The target is an mRNA interferase from the Parcubacteria group, possibly a single domain of it.

Target sequence: MPHIESYPKKGDIAWCTLNPIKGHEQSGLRPCVVISGSIFNQKTGTAVVCPITSKDKKDFYFRIVVETLTVKGFIMADQIRTVDWKERVIRIDGSVSVSALQKVYGTLSVLFDTV

Starting minibinder sequence: QKEEEALRILERAGKEAARVYEEVEKNGLDEEEIEELFKEALRKALPEFSDEETDEIFNEAKELLKEHVSGFPPQSRYLVIFLAALKIALKKLQ

Backbone model:
């Protein structure tokens, strides 16, 4: 029953237990990039995350490469979701590079910059 | 004081979005049902606005983002729209 003791931070690689959802390809224990910030995560008890997959798919929204000592794959920005981090995040396993996080934010920020 | 109001809004919004995901996990909802759940979530997150005003903000975000999120699964599409709508609403309260 291990789980993290404090809120996750943006850029963290959080190992999350994800339940199946129609249209989402990732379920089970998966690495995810935390994209929501500390205030949101702390106050809500939740985090907005994007799963990381080892499968290379030709979708124009998730060709953002992650390569750390323990995690290799692609950030699936189109699989963005919210999780209860107290119940779903088992551990934090480092963080993605600043460059990778900036690419995720660039993709999502372009969507939000129009607003 | 503005920061306190924004924090209350964020707290409500996060809890309501998590509730939508619990419902989607449980029932395998279709796109129209998912959209309505996120609109209801936004209304609950923003009692500072009327339901009509909140729906207008949601639809504004939806129109702005429709081509950018059209390939996303519905729950992800409407989560992004919900977050954009929340950002629009917070700016209006400044």
């Amino acid at each position: 029953m291990p789980h993290i003791e404090s809120y996750p931070k943006k850029g963290d690689i959080a190992w999350c237990t994800l339940n199946p959802i129609k249209g989402h390809e990732q379920s089970g224990l998966r690495p995810c990039v935390v994209i929501s910030g500390s205030i949101f995560n702390q106050k809500t008890g939740t985090a907005v995350v994007c799963p990381i997959t080892s499968k290379d798919k030709k979708d124009f929204y998730f060709r953002i490469v992650v390569e750390t000592l323990t995690v290799k794959g692609f950030i699936m920005a189109d699989q963005i979701r919210t999780v209860d981090w107290k119940e779903r995040v088992i551990r934090i396993d480092g963080s993605v590079s600043v460059s990778a996080l900036q690419k995720v934010y660039g993709t999502l920020s372009v969507l939000f910059d129009t607003v | 004081q503005k920061e306190e109001e924004a924090l209350r809004i964020l707290e409500r919004a996060g809890k309501e979005a998590a509730r939508v995901y619990e419902e989607v996990e449980k029932n395998g909802l279709d796109e129209e049902e998912i959209e309505e759940l996120f609109k209801e979530a936004l209304r609950k997150a923003l009692p500072e606005f009327s339901d009509e005003e909140t729906d207008e903000i949601f639809n504004e975000a939806k129109e702005l983002l429709k081509e950018h999120v059209s390939g996303f699964p519905p729950q992800s599409r409407y989560l992004v729209i919900f977050l954009a709508a929340l950002k629009i609403a917070l700016k209006k309260l400044q």

Every structure and binding outcome here comes from a computer prediction, and none has been measured in the lab.

Is there any predicted binding penalty from L42T?

Result: None, and no bonus either. Position 42 lies in the binder's second helix, where neither leucine nor threonine makes steady contact with the target. The starting design stays.

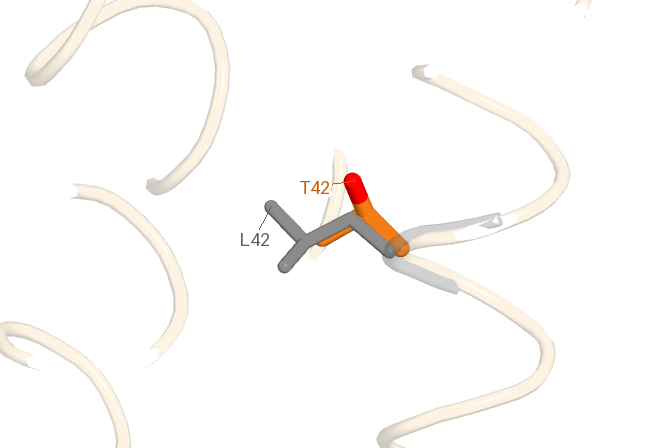
L42T, with no target residue near enough to draw; close-ups show old side chains in gray, new ones in orange and target residues in blue. Throughout, dashed lines are the polar contacts of just the one model drawn; the description keeps to bonds found in a majority of the models.

Is E11Y likely to strengthen binding?

Result: No, it is probably neutral. Glu11, in the binder's first helix, rests against target Lys43. Tyrosine keeps that contact and reaches Thr44 too, but the wider coverage brings no advantage and is not kept.

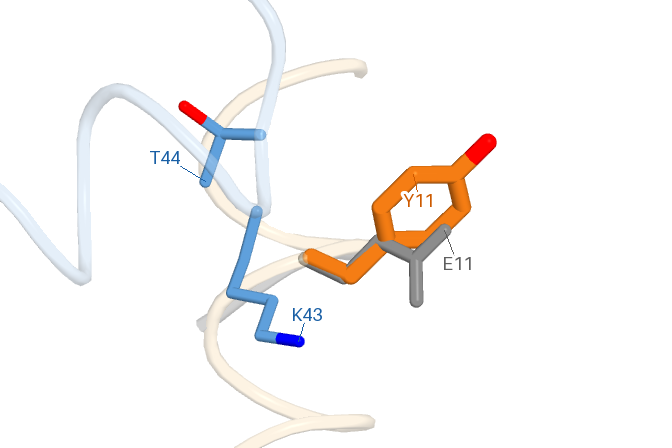
E11Y beside target Lys43 and Thr44.

What does A18S do to the modelled interaction?

Result: Nothing notable; the interaction holds. Ala18, also in the first helix, grazes target Thr46 and Thr82. Serine is hardly larger and adds only a faint touch on Asp84. Alanine stays.

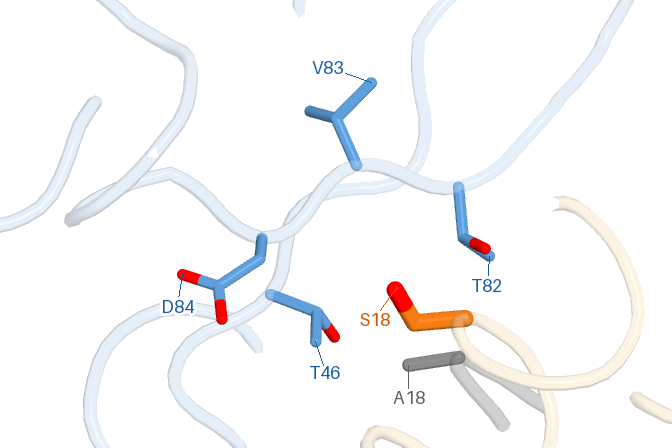
A18S with target Thr46, Thr82, Val83 and Asp84.

Where does A84E land in predicted binding relative to the best design so far?

Result: On par. Ala84, in the binder's fourth helix, sits against target Phe112, whereas glutamate merely brushes Ser109. The alanine contact seems dispensable, but the mutation is not adopted.

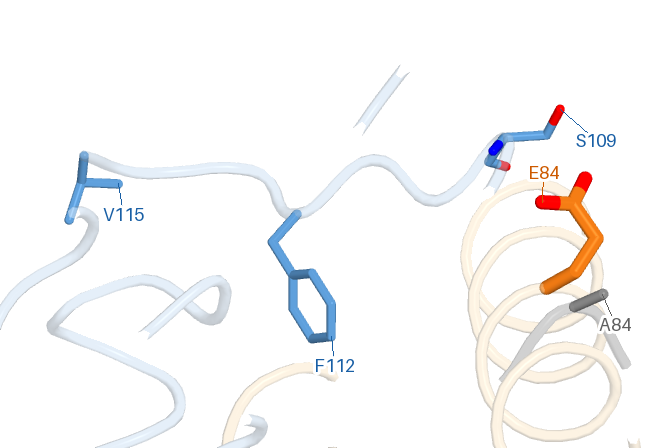
A84E near target Ser109, Phe112 and Val115.

Which way, if any, does G14Q move predicted binding?

Result: Neither way. Gly14, in the first helix, is only loosely in touch with target Phe40, Thr44 and Thr46. Glutamine hydrogen-bonds to both threonines, perhaps gaining no more than it costs to pull its polar group out of water. The starting design remains the best so far.

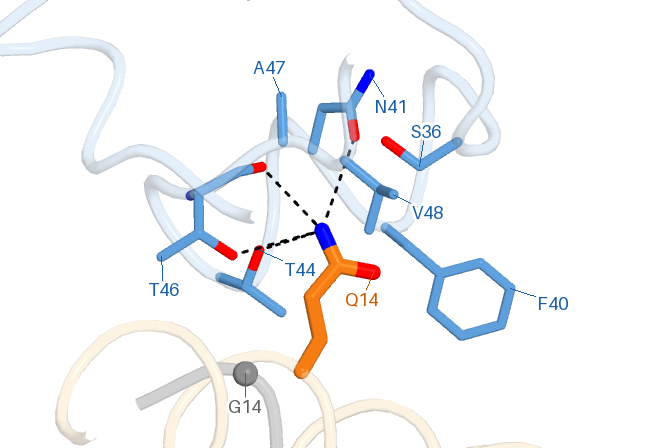
G14Q among target residues including Phe40, Thr44 and Thr46.

Is L83M a good idea or a bad idea for binding?

Result: A good idea, as predicted affinity rises. Both side chains pack from the fourth helix against target Phe112, and binder Gln75 now hydrogen-bonds to target His24. Flexible, unbranched methionine may fit the aromatic ring better, though the contacts do not establish that. L83M is carried forward.

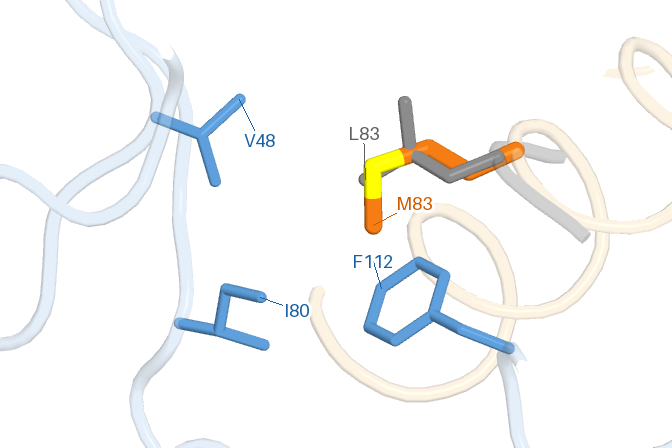
L83M with target Val48, Ile80 and Phe112.

Does L7E/H68K carry any binding penalty in the model?

Result: None; it brings a bonus. In the first helix, Leu7 hardly reaches target Ile39, while glutamate forms a salt bridge with Lys43. In the third, lysine preserves His68's contact with target Leu111 and adds a hydrogen bond to Thr114.

These polar links may outweigh the hydrogen bonds that binder Gln75 and Ser76 lose around target Lys22 and His24. Neither mutation can be credited alone, and both are kept.

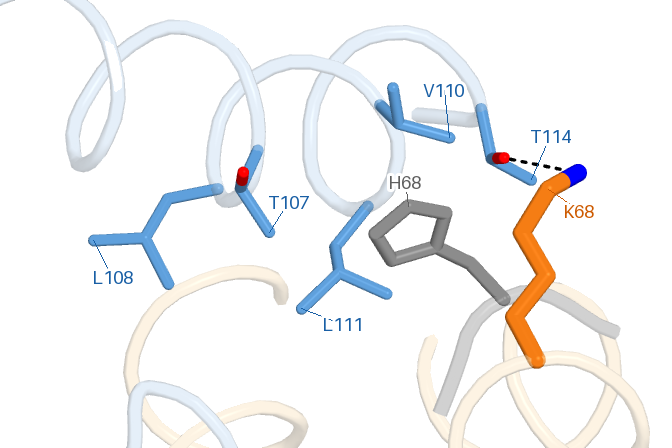
H68K with target residues including Leu111 and Thr114.

Is L65A/F72M likely to strengthen binding?

Result: No, it probably weakens it greatly, and the model cannot place the binder with confidence. Leu65, in the third helix, had covered target Leu111 and Thr114, and Phe72, in the following loop, had met Phe62, Asp78 and Leu111. Shortening one and removing the other's ring plausibly strips away nonpolar packing around Leu111. The pair is dropped.

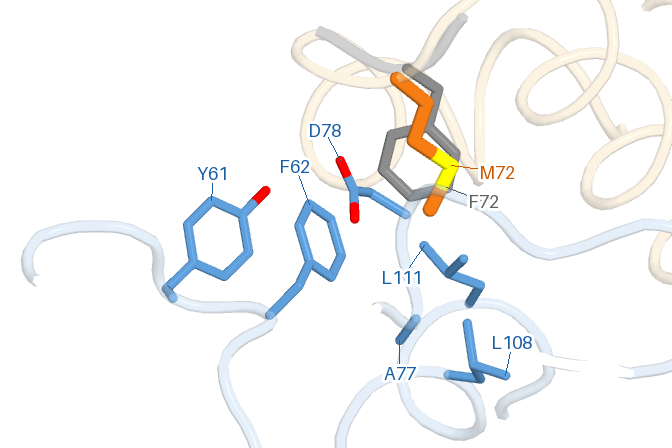
F72M with target residues including Phe62, Asp78 and Leu111.

What does A18Y do to the predicted interaction?

Result: It loosens it severely. Binder Ala18 now rests on target Thr46, and tyrosine spreads further, onto Thr82, Val83 and Asp84. However, the salt bridges from binder Glu22 and Glu25 to target Arg88 and Arg81 disappear, as does the Lys68 hydrogen bond to target Thr114. Since serine was tolerated, the likely trouble is bulk that displaces the helix. Alanine stays.

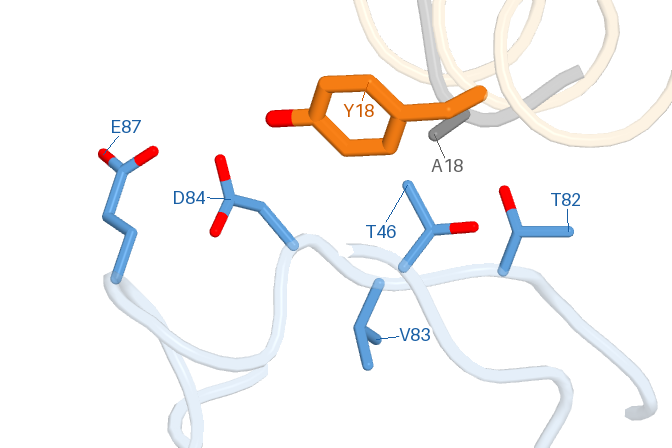
A18Y with target residues including Thr46, Thr82, Val83 and Asp84.

Where does L10Q/L64D/S76A land against the best design so far?

Result: Far below it in predicted binding, with no reliable placement on the target. Binder Leu10 had skimmed target Phe40 and Thr44, and Leu64 had leaned on Val115. Ser76, in the fourth helix, had nestled against target Gln79 and Ile80, hydrogen-bonding to the Ile80 backbone.

The candidate makes both leucines polar and removes the serine hydroxyl. Any of these changes could be responsible, and none is kept.

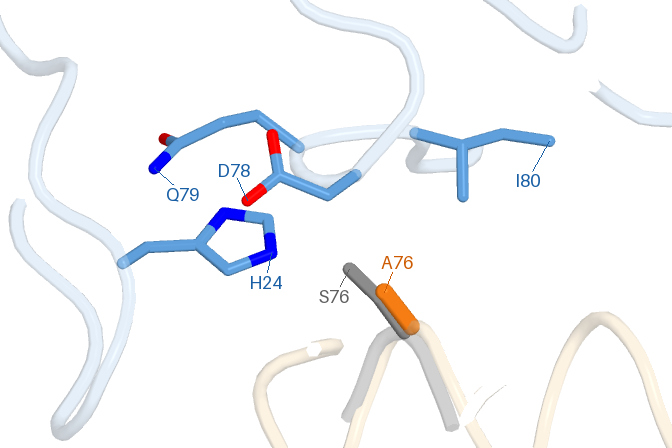
S76A with target His24, Asp78, Gln79 and Ile80.

In which direction, if any, does A84G shift computed binding?

Result: Upward; it improves. Binder Ala84 lies against target Phe112 and Val115, which glycine only grazes, while binder Leu65 gains contact with Val115. Removing the methyl group may let neighboring residues settle better. Merely losing the contact is not enough, since glutamate did so without benefit. A84G is carried forward.

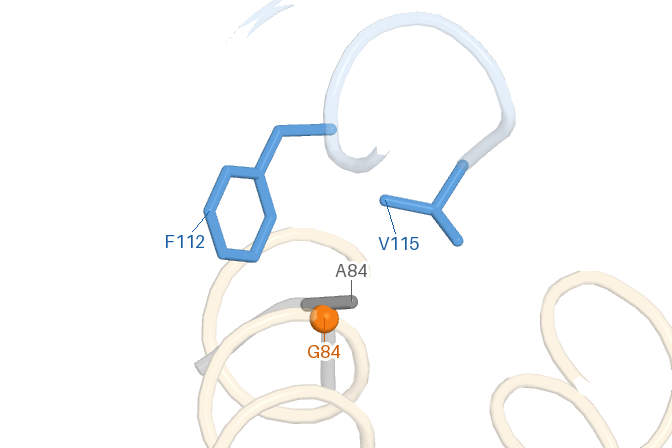
A84G beside target Phe112 and Val115.

Good idea or bad idea for binding: E11M/L64S/L79F?

Result: Neither, as predicted binding holds steady. Binder Met11 gives up the salt bridge that Glu11 now makes with target Lys43 but reaches Phe40. Ser64 retains little of leucine's contact with target Val115. In the fourth helix, Phe79 adds target Val48 to leucine's partners Ile80, Arg81 and Thr82. Gains and losses may cancel, and the candidate is set aside.

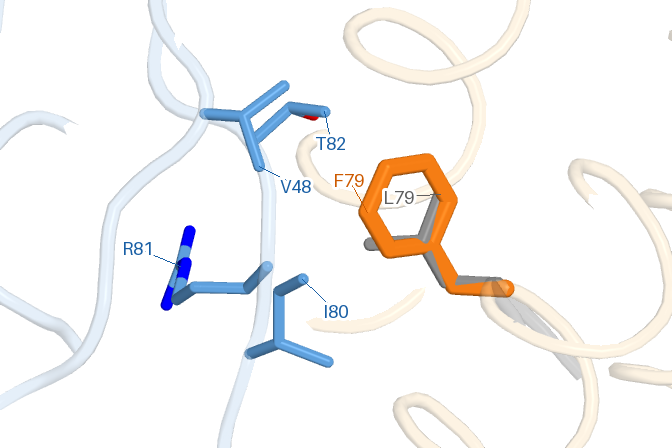
L79F with target Val48, Ile80, Arg81 and Thr82.

Is any binding penalty expected from Y21Q/L64K?

Result: None, nor any bonus. Tyr21, in the binder's first helix, lies against target Arg81 and hydrogen-bonds to the Ile80 backbone, while glutamine contacts Thr82 instead. Binder Lys64 still meets target Val115, presumably through its hydrocarbon stem. Neither original residue looks essential, but both stay.

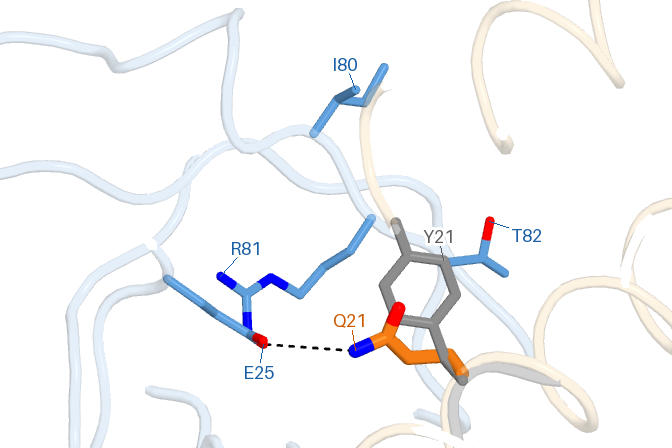
Y21Q with target Glu25, Ile80, Arg81 and Thr82.

Is E11I/G14A/E40K likely to strengthen binding?

Result: Yes, likely. Binder Ile11 abandons the salt bridge to target Lys43 but keeps packing against Thr44. Ala14 turns glycine's faint contacts into firm ones with target Phe40 and Thr44, and binder Leu10 also settles onto Phe40. Binder position 40, in the second helix, has no lasting target contact as glutamate or lysine.

Better nonpolar packing and alanine's preference for helices could explain the gain, though no mutation is tested alone. All three are carried forward.

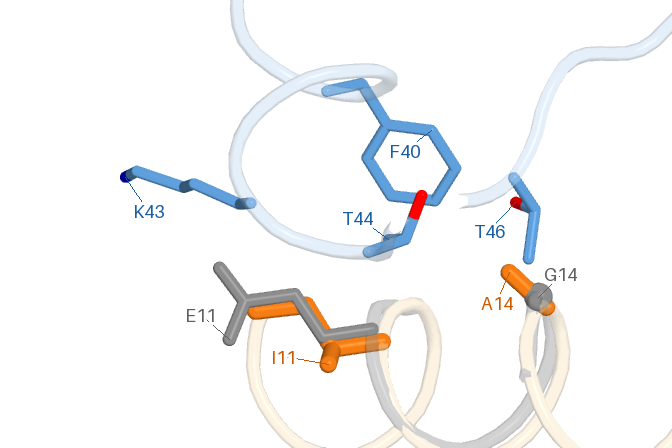
E11I and G14A with target Phe40, Lys43, Thr44 and Thr46.

What does E7Y/K15T/A18L do to the modelled interaction?

Result: It loosens it drastically. Binder Tyr7 still touches target Lys43 but cannot form the salt bridge, and Thr15 loses lysine's contact with Thr44. Binder Leu18 extends beyond target Thr46 to Thr82, Val83 and Asp84, and the Glu22 salt bridge to target Arg88 breaks. The echo of A18Y suggests crowding, although the other mutations may contribute. The candidate is discarded.

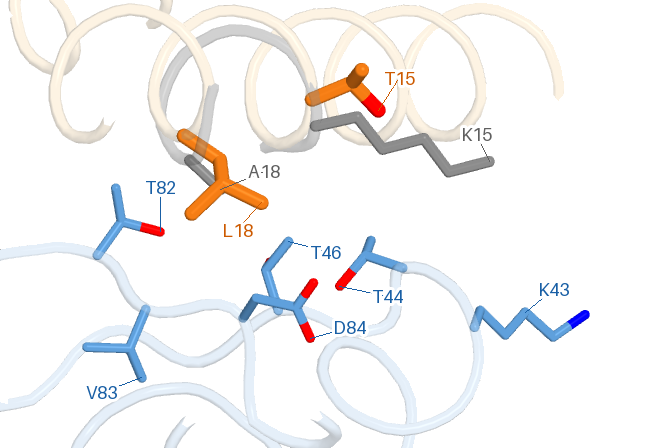
A18L and K15T with target Lys43, Thr44, Thr46, Thr82, Val83 and Asp84.

Where does A17H land relative to the best design so far?

Result: Below it in predicted binding. Ala17, in the first helix, just reaches target Thr82, whereas histidine presses against it and forms a hydrogen bond. The added contacts do not explain the decline, though the ring may be awkward to bury. Alanine stays.

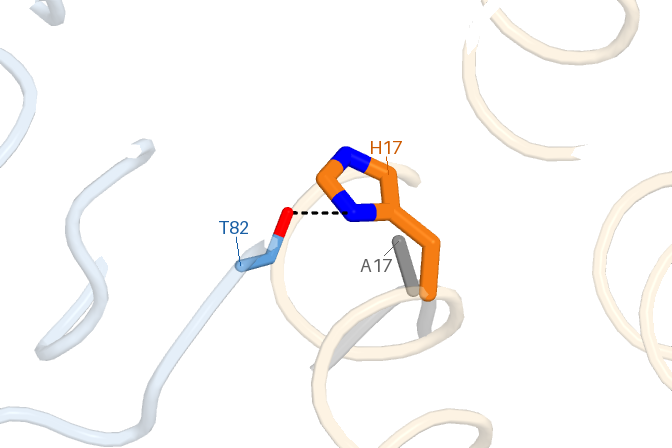
A17H beside target Thr82.

Which way, if any, does predicted binding move with P73Y?

Result: Downward; it deteriorates. Pro73, in the loop before the binder's fourth helix, touches target Gln79. Tyrosine keeps that contact, reaches His24 and gains a backbone hydrogen bond with Asp78. Proline's rigidity may be worth more than these additions, and it is retained.

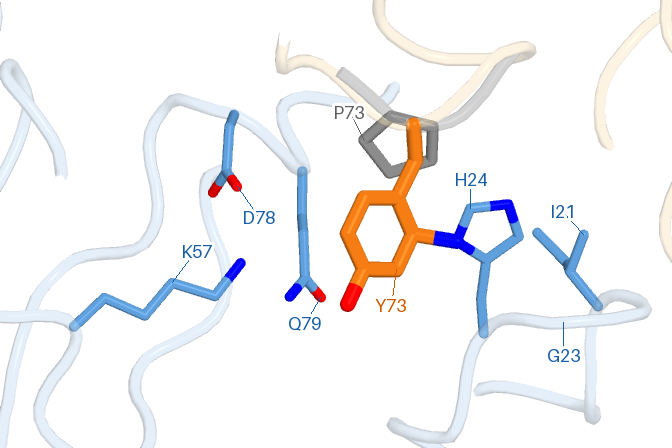
P73Y with target residues including His24, Asp78 and Gln79.

The best design overall carries L7E/E11I/G14A/E40K/H68K/L83M/A84G. It is predicted to bind far better than the starting design, with a confidently modelled interface.

Final sequence: QKEEEAERILIRAAKEAARVYEEVEKNGLDEEEIEELFKKALRKALPEFSDEETDEIFNEAKELLKEKVSGFPPQSRYLVIFMGALKIALKKLQ

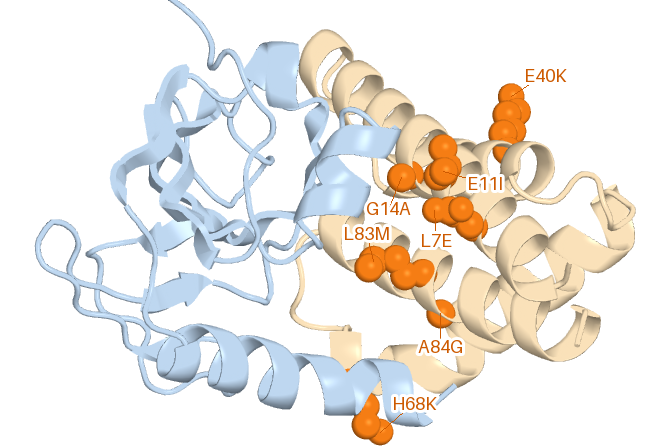
The final complex, with the target in pale blue, the binder in pale orange and side chains that differ from the start as orange spheres.

For this target, the predictions favor nonpolar cover over its Leu111, Phe112 and Val115, supplied by binder Leu65, Phe72, Val80, Met83 and Ile88, with glycine at 84 and Lys68 alongside. Along the target's strand around Ile80 to Thr82, the binder places Leu79 and the hydrogen-bonding hydroxyl of Ser76. Target Phe40 and Thr44 appear to suit the nonpolar Leu10, Ile11 and Ala14, while acidic binder residues at 7 and 22 pair with target Lys43 and Arg88. Binder positions 21 and 64 seem more forgiving.

The predictions also favor keeping binder positions 17 and 18 small and retaining Pro73. They argue against trimming Leu65 and Phe72 together, against combining polar residues at 10 and 64 with loss of the Ser76 hydroxyl, and against enlarging a side chain simply to touch more of the target.